Side-chain edits to a minibinder against Mitsuokella NADH-quinone oxidoreductase

The target, NADH-quinone oxidoreductase from Mitsuokella or possibly one domain of it, has the sequence: MKQRCLTEGELLRLKKKFPTISIEESTRPAIYASCEELVPLVAFLKTDADLSFTHLSCLTAVDLKDAIDVVYYLFSELLDACAVIKVRLDRDTPEVPSITGVFPGANFEEREVYDLMGVRFAGHPDLRRILMPENFEGHPLRKDFVYKKPVPPKAIRTGTRKEAEA

The starting design, a minibinder of 72 residues, has the sequence: MNEEFKLLIREFRAVAAKNGITSQEEIKREFQILLDGIFDAHEKHMPEDDEESEEAFRKEVREIIEAYKRRR

Co-folded model of the target and the binder:
Amino acid sequence: MKQRCLTEGELLRLKKKFPTISIEESTRPAIYASCEELVPLVAFLKTDADLSFTHLSCLTAVDLKDAIDVVYYLFSELLDACAVIKVRLDRDTPEVPSITGVFPGANFEEREVYDLMGVRFAGHPDLRRILMPENFEGHPLRKDFVYKKPVPPKAIRTGTRKEAEA
Amino acid sequence: MNEEFKLLIREFRAVAAKNGITSQEEIKREFQILLDGIFDAHEKHMPEDDEESEEAFRKEVREIIEAYKRRR
């Protein structure tokens, strides 16, 4: 992606407005927000006239073994810039507020992260699996995921019991 | 089976992006077809039984994904 990152000045401005955020310094700086700060932060990034991050480019999650990060990529056409926001969650009970109230387009992406990584999005209007079957056990992209062969119901499974019953 | 789910999800996301598939109903239907194929292959080969069965399962999973990629 050729879009620039937030400048040091832009990051400092955000830090002043949201003093509890932290900046992960790297070749692509990221903002770590708490669950409490996430929605106000993304709302500010979207609506501030000088920032105008009106597009959610990507929403994903990363399993870090001892934590799960939810990662939000926001884009500003005004600045031609990408902002990276991360929220670090407990991997056993990962929960973060839904941003669908700010970015309605996050709906399906949050469902995908819930489905595949097990992150719950508080306040999501319809949080349910979107790719895996409803009865699928577990979240297949977690590093601790172990596939367990389901016990097929006799009435539903094609052919596995036909020979015995016929 | 963990690796097969990871492969399926990665490759499906790539094909959906390439083809501009944005309809939730089309995404869900196409993913479910592939997933059912993997479940059927797993039941057919029973890969936990021995290495030969596991190799046959992996080979069929890759074939299912590659056939999907060629069609799209």
């Amino acid at each position: 992606m050729k879009q620039r990152c937030l400048t040091e000045g832009e990051l400092l401005r955000l830090k002043k407005k949201f003093p509890t955020i932290s900046i992960e310094e790297s070749t692509r700086p990221a903002i770590y927000a708490s669950c409490e700060e996430l929605v106000p932060l993304v709302a500010f990034l979207k609506t501030d006239a000088d920032l105008s991050f009106t597009h959610l480019s990507c929403l994903t999650a990363v399993d870090l073994k001892d934590a799960i990060d939810v990662v939000y990529y926001l884009f500003s056409e005004l600045l031609d810039a990408c902002a990276v926001i991360k929220v670090r969650l407990d991997r056993d009970t990962p929960e973060v507020p839904s941003i669908t109230g700010v970015f309605p387009g996050a709906n399906f992406e949050e469902r995908e992260v819930y489905d595949l990584m097990g992150v719950r999005f508080a306040g999501h209007p319809d949080l349910r699996r979107i790719l895996m079957p409803e009865n699928f056990e577990g979240h297949p992209l977690r590093k601790d995921f172990v596939y367990k062969k389901p016990v097929p119901p006799k009435a539903i499974r094609t052919g596995t019991r036909k020979e015995a019953e016929a | 089976m963990n690796e097969e789910f990871k492969l399926l999800i990665r490759e499906f996301r790539a094909v959906a992006a390439k083809n501009g598939i944005t309809s939730q109903e089309e995404i869900k239907r196409e993913f479910q077809i592939l997933l059912d194929g993997i479940f059927d292959a797993h039941e057919k080969h029973m890969p936990e039984d021995d290495e030969e069965s596991e190799e046959a399962f992996r080979k069929e999973v890759r074939e299912i994904i590659e056939a999907y990629k060629r069609r799209r």

The site combines a helical stretch of the target, from F108 to L116, with a long run of loop beginning around R128, where charged residues lie among nonpolar ones. In the starting design, the binder's first helix places F5 and I9 against target residues including P140, L141 and L116, while its second helix lays F31, L35 and F39 along L131, M132, P133, F136 and Y147. Throughout, residues numbered above 100 belong to the target and the rest to the binder.

All structures here are computed models, and all binding outcomes are predictions drawn from them rather than measurements. Each candidate is made from, and compared with, the best design so far, called the baseline.

With Q24D in the binder's second helix, predicted binding to the target goes up. The glutamine rests against target F108, whereas the aspartate forms salt bridges with R111 and R128. A negative charge between these arginines is the likely source of the gain, although other contacts also shift: binder I9 and F12 reach L131, N2 hydrogen-bonds to the L141 backbone, and F31 leaves M132. This candidate becomes the baseline.

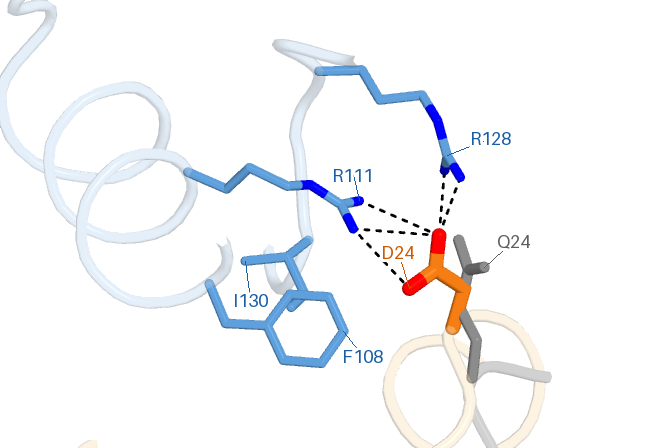
Binder edit Q24D, with the old side chain in gray, the new one in orange, and target F108, R111, R128 and I130 in blue. These views use one predicted model apiece and draw its polar contacts as dashes; the text follows the consensus of the predictions, so the two can differ.

As a result of F12E, in the first helix, much of the predicted affinity is lost. The phenylalanine lies against target L131, and with glutamate the binder cannot be placed reliably. A charged group is probably a poor substitute for a ring that covers a leucine. F12 is kept.

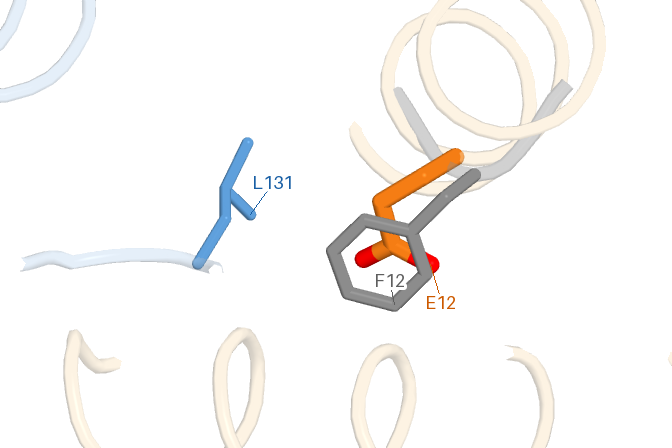
Binder edit F12E beside target L131.

Relative to the baseline, K28R in the second helix makes the modelled interaction weaker. The lysine hydrogen-bonds to the backbone of target R129, lies along I130 and forms a salt bridge with E134. Arginine retains only the backbone bond. Since the charge is unchanged, the broader guanidinium group seems to fit this stretch of loop less well.

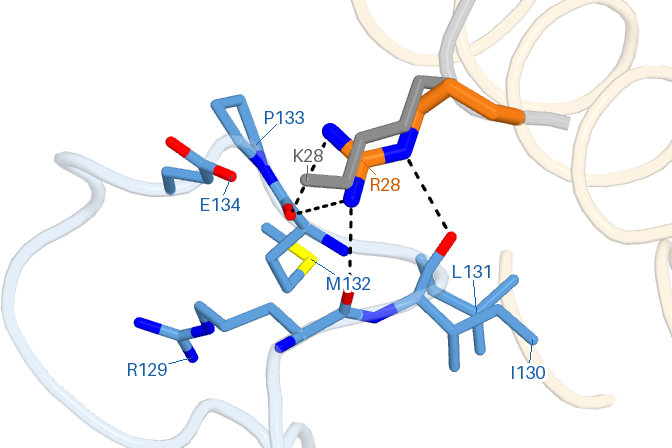
Binder edit K28R with the target loop from R129 to E134.

Introduced at the same position, K28E is a large setback for predicted binding. No trustworthy arrangement of the complex emerges, so the explanation rests on the lysine's contacts. A glutamate side chain cannot donate the hydrogen bond to target R129, and it would probably repel E134. The baseline keeps K28.

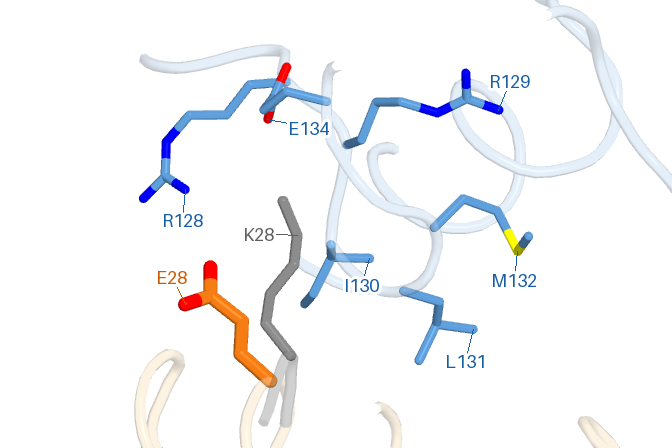
Binder edit K28E near target R128, R129, I130 and E134.

What happens to computed binding with F5L, in the first helix, is that it goes down. The phenylalanine touches target P140 and F145, but leucine reaches only P140, and binder K28 also loses its bond to the R129 backbone. Nonpolar character alone appears insufficient here, perhaps because it takes the larger ring to span the surface.

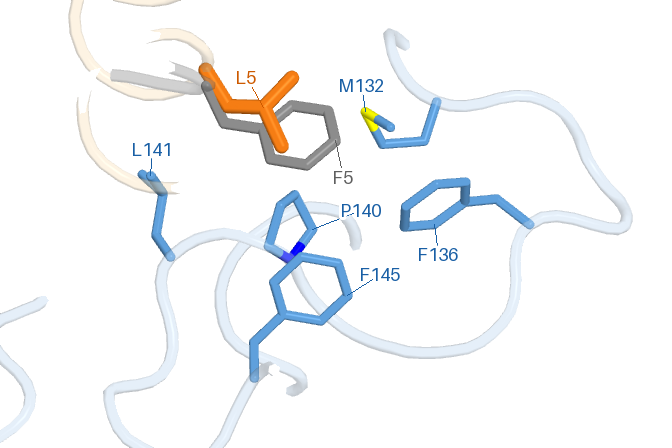
Binder edit F5L among target M132, F136, P140, L141 and F145.

One would expect the D24Y candidate to bind more weakly than the baseline. Tyrosine trades the salt bridges with target R111 and R128 for contact with I130. Elsewhere, binder N2 moves from L141 to F145 and F5 gains F136, while I9 and F12 come away from L131. The new packing apparently does not repay the lost charge pairing, and D24 stays.

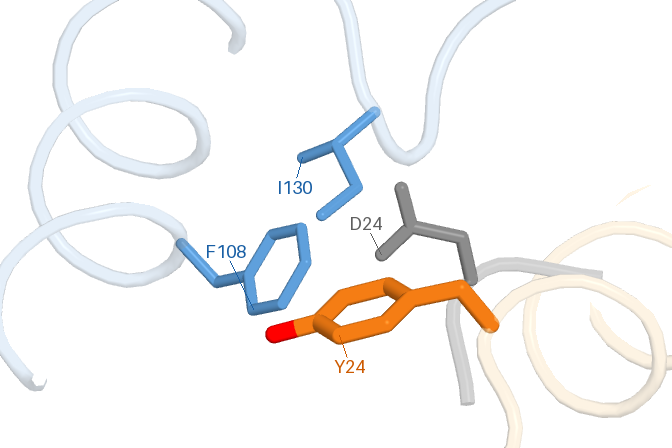
Binder edit D24Y with target F108 and I130.

If F12Y is made in this binder, predicted binding falls steeply. The ring still meets target L131, so the added hydroxyl may be costly in nonpolar surroundings. The model also changes farther away: binder F5 gains F136 and Y147, but N2 loses its bond to L141, and K28 leaves I130 and lies near the similarly charged R128.

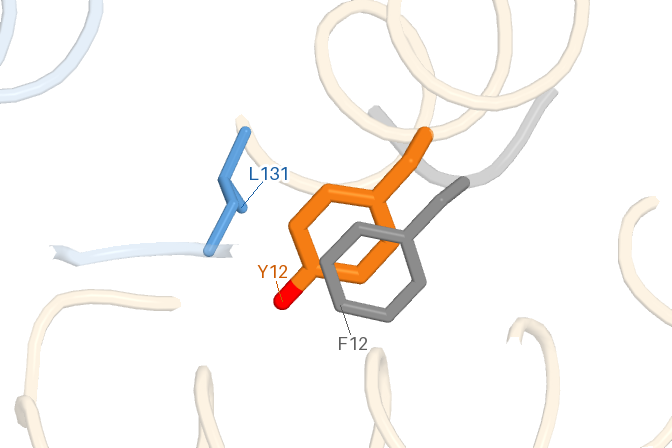
Binder edit F12Y next to target L131.

As a result of N2Q, at the start of the first helix, predicted affinity is essentially neither gained nor lost. Asparagine hydrogen-bonds to the target backbone at L141 and R142. The longer glutamine bonds at P140 and R142 and touches F145. The loop seems to offer comparable partners to either amide, and the baseline is unchanged.

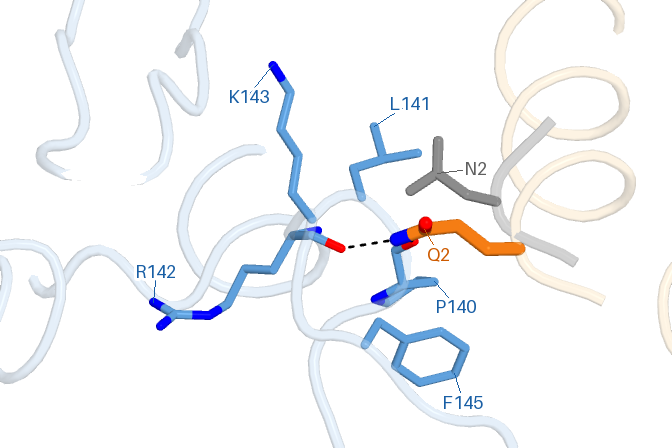
Binder edit N2Q with target P140, L141, R142, K143 and F145.

Compared with the baseline, L35K in the second helix makes the computed interaction far weaker. Leucine sits against target M132 and P133, whereas lysine keeps only M132. A new salt bridge between binder D40 and target K149 does not rescue the candidate. The probable cost is that of putting a charge on a nonpolar patch while covering less of it.

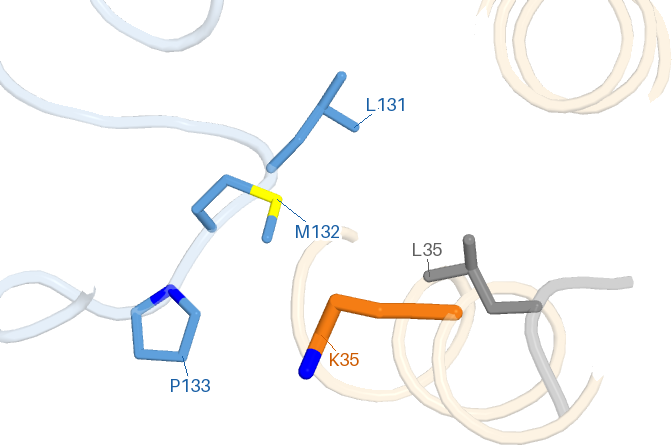
Binder edit L35K beside target L131, M132 and P133.

Introduced into this binder, N2E is a roughly neutral change for predicted binding. The hydrogen bonds to the backbone of target L141 and R142 give way to a salt bridge with K143. Together with N2Q, this suggests that the position accepts several kinds of polar contact about equally. N2 remains.

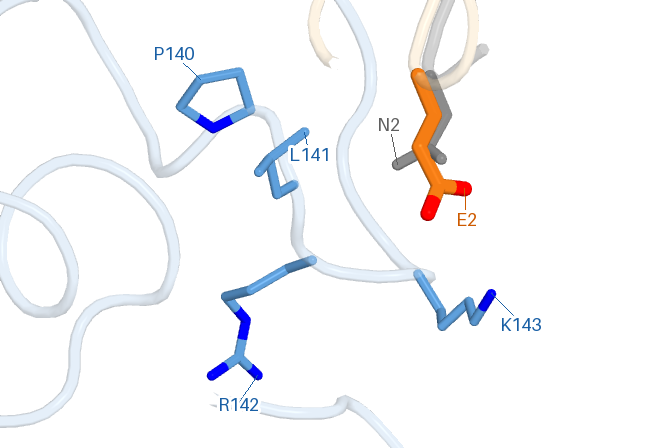
Binder edit N2E with the target segment from P140 to K143.

With R13K, in the first helix, modelled binding goes up. Arginine already forms a salt bridge with target E112, and lysine preserves it while also packing against that residue. The slimmer side chain may settle more closely on the target's helix at no cost in charge. K13 joins D24 in the baseline.

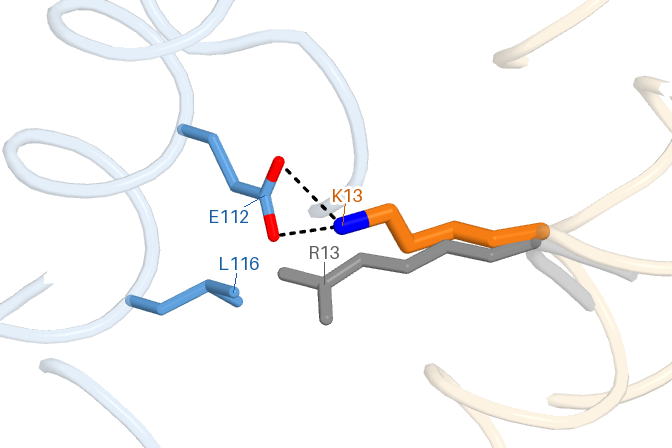
Binder edit R13K near target E112 and L116.

The M46R candidate would be expected to bind about as tightly as the baseline. The methionine, in a binder loop, only grazes target K149, and arginine finds no lasting partner. Binder F5 gains Y147 and F39 gains P150, without evident benefit. The position is probably too peripheral to matter much, and the edit is not carried forward.

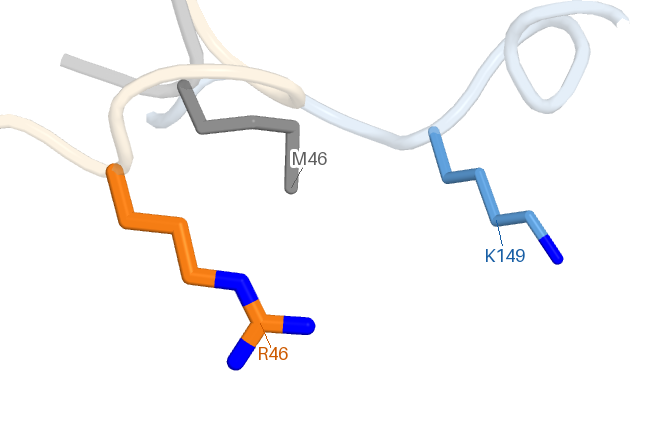
Binder edit M46R with target K149.

When F12Y is made again, now alongside K13, predicted binding drops sharply. Either ring contacts target L131, and the only loss is the bond from binder N2 to the P140 backbone, which hardly explains so large an effect. The repeated result points toward the hydroxyl itself, which may be shielded from water without gaining a hydrogen-bond partner.

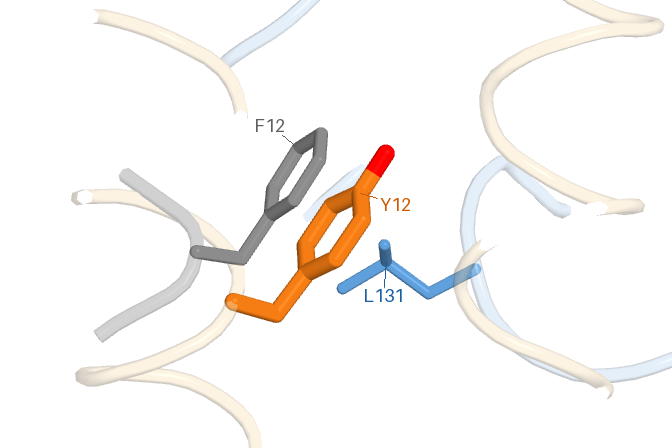
Binder edit F12Y, in the design carrying K13, beside target L131.

Following D24E, computed affinity stays about where it was. Glutamate keeps the salt bridges with target R111 and R128 and adds contact with F108. Binder I27 also reaches F108 and F5 gains F136, but I9 leaves L131, and K28 loses E134 and approaches the positive R111. Charge appears to matter more than length at position 24, and the baseline retains aspartate.

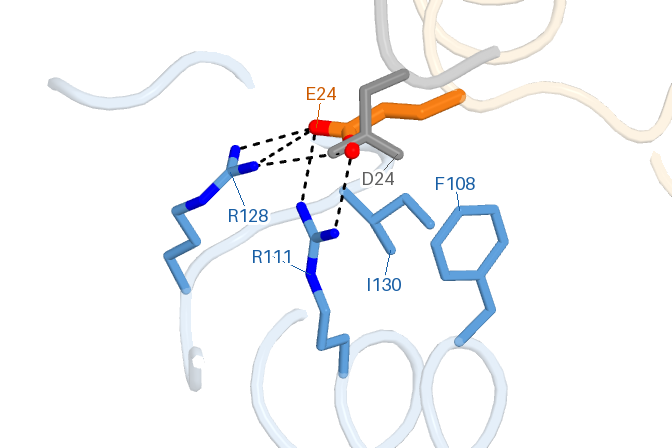
Binder edit D24E among target F108, R111, R128 and I130.

Relative to the baseline, F31H in the second helix weakens the predicted interaction. Like phenylalanine, histidine rests on target L131, and it adds a hydrogen bond to that residue's backbone. The bond presumably fails to compensate for a smaller, more polar ring that is harder to withdraw from water. F31 is kept.

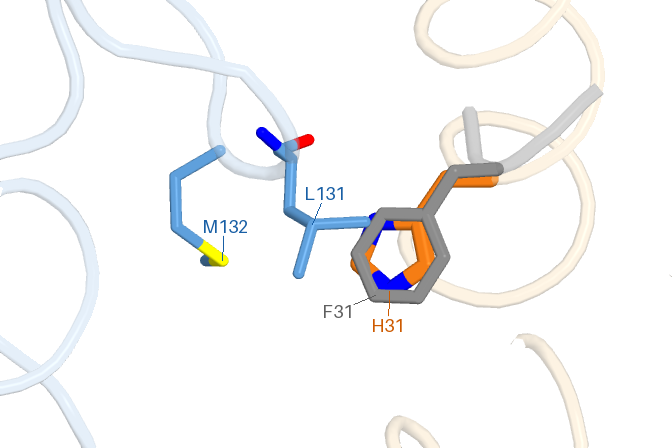
Binder edit F31H with target L131 and M132.

Introduced into the second helix, I38F is an improvement for predicted binding. Neither isoleucine nor phenylalanine makes persistent contact with the target, so direct contacts do not explain the gain. Binder F5 shifts from F145 to L141, and N2 loses its backbone bonds to P140 and R142. The larger side chain might alter packing within the binder and hence how the first helix is presented. F38 is carried forward with D24 and K13.

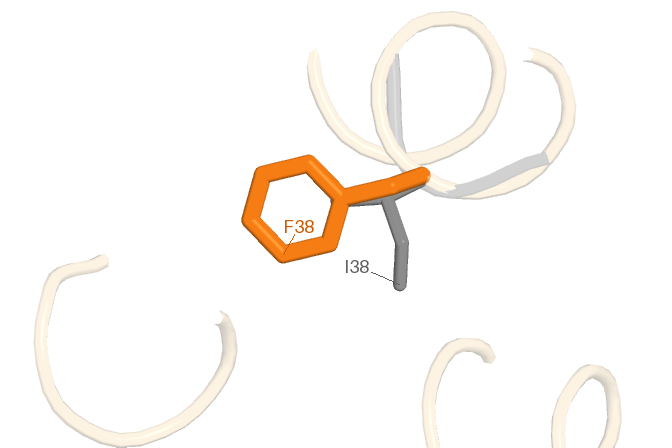
Binder edit I38F, with no target residue near enough to be drawn.

What happens to modelled binding with I27D is that it declines greatly. The isoleucine, in the second helix, lies against target I130, and the aspartate candidate has no dependable bound position. Although an acid suits nearby position 24, here it removes a nonpolar contact and probably leaves a charge facing hydrocarbon.

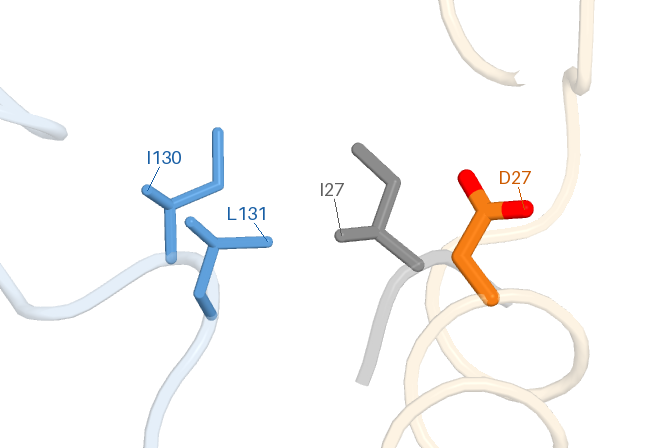
Binder edit I27D, overlaid on the baseline's pose, with target I130 and L131.

One would expect the M1F candidate to bind far more weakly than the baseline. Methionine, in the loop at the binder's amino terminus, touches target Y147, and phenylalanine touches F145 as well. No contact is lost, so the contacts leave this outcome unexplained. M1 stays.

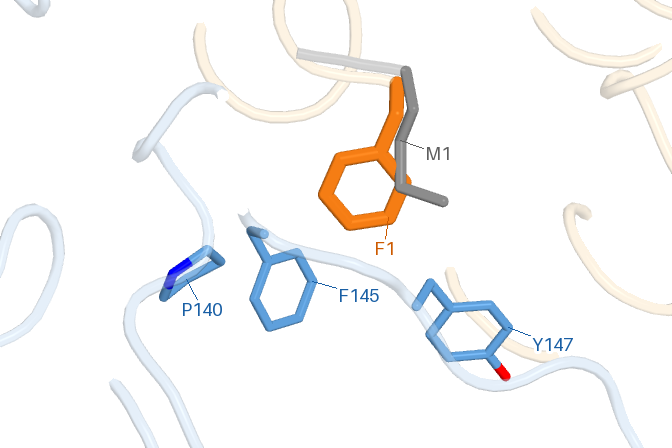
Binder edit M1F near target P140, F145 and Y147.

If H42V is made in the second helix, predicted binding stays roughly level. Histidine lies against target Y147, which the shorter valine only brushes. Binder M1 also leaves Y147, but E43 now packs against it and hydrogen-bonds to it, which may offset the losses. The baseline keeps H42.

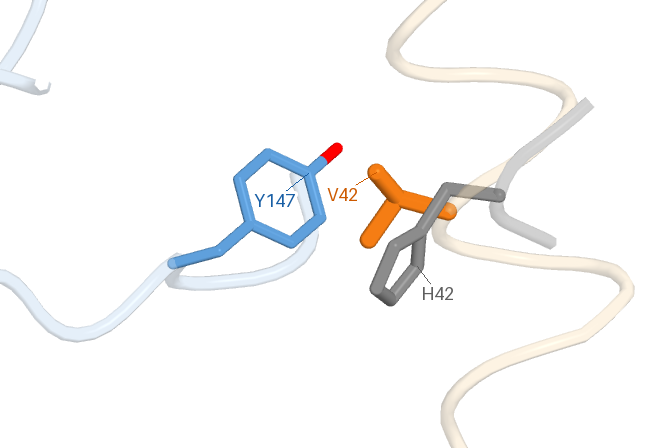
Binder edit H42V beside target Y147.

The best design overall carries R13K/Q24D/I38F and is predicted to bind far better than the starting design, with a confidently modelled interface. Its sequence is: MNEEFKLLIREFKAVAAKNGITSDEEIKREFQILLDGFFDAHEKHMPEDDEESEEAFRKEVREIIEAYKRRR

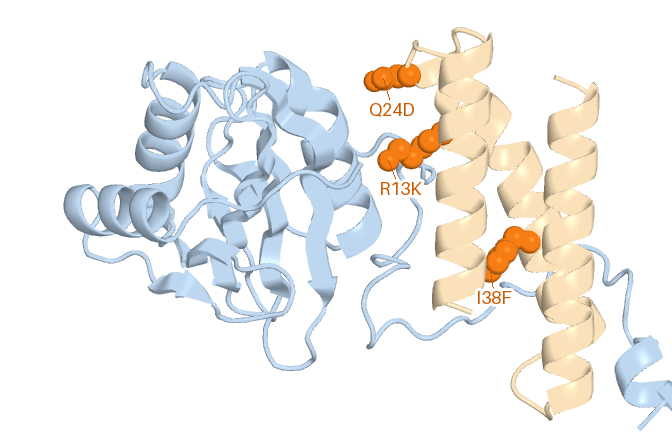
The whole final complex, with the target in pale blue, the binder in pale orange and the side chains changed by R13K/Q24D/I38F as orange spheres.

Against this target, the predictions favor a nonpolar center on the binder: F12 and F31 on target L131, I27 on I130, L35 on M132 and P133, and F5 around P140 and L141. Phenylalanine is preferred to every alternative tried at positions 5, 12 and 31. Binder I9 and F39 extend this surface in the model, although neither is tested by an edit. Phenylalanine is also favored over isoleucine at position 38, apparently through an indirect effect.

Around that center, the predictions favor matched charges: aspartate or glutamate at position 24 for target R111 and R128, lysine at 13 for E112, and lysine at 28 for the R129 backbone and I130. Arginine does less well at both lysine positions. Positions 2, 42 and 46 tolerate the replacements tried. The changes to avoid are charges at 12, 27 or 35, an acid at 28, loss of the acid at 24, more polar rings at 12 or 31, leucine at 5 and phenylalanine at 1.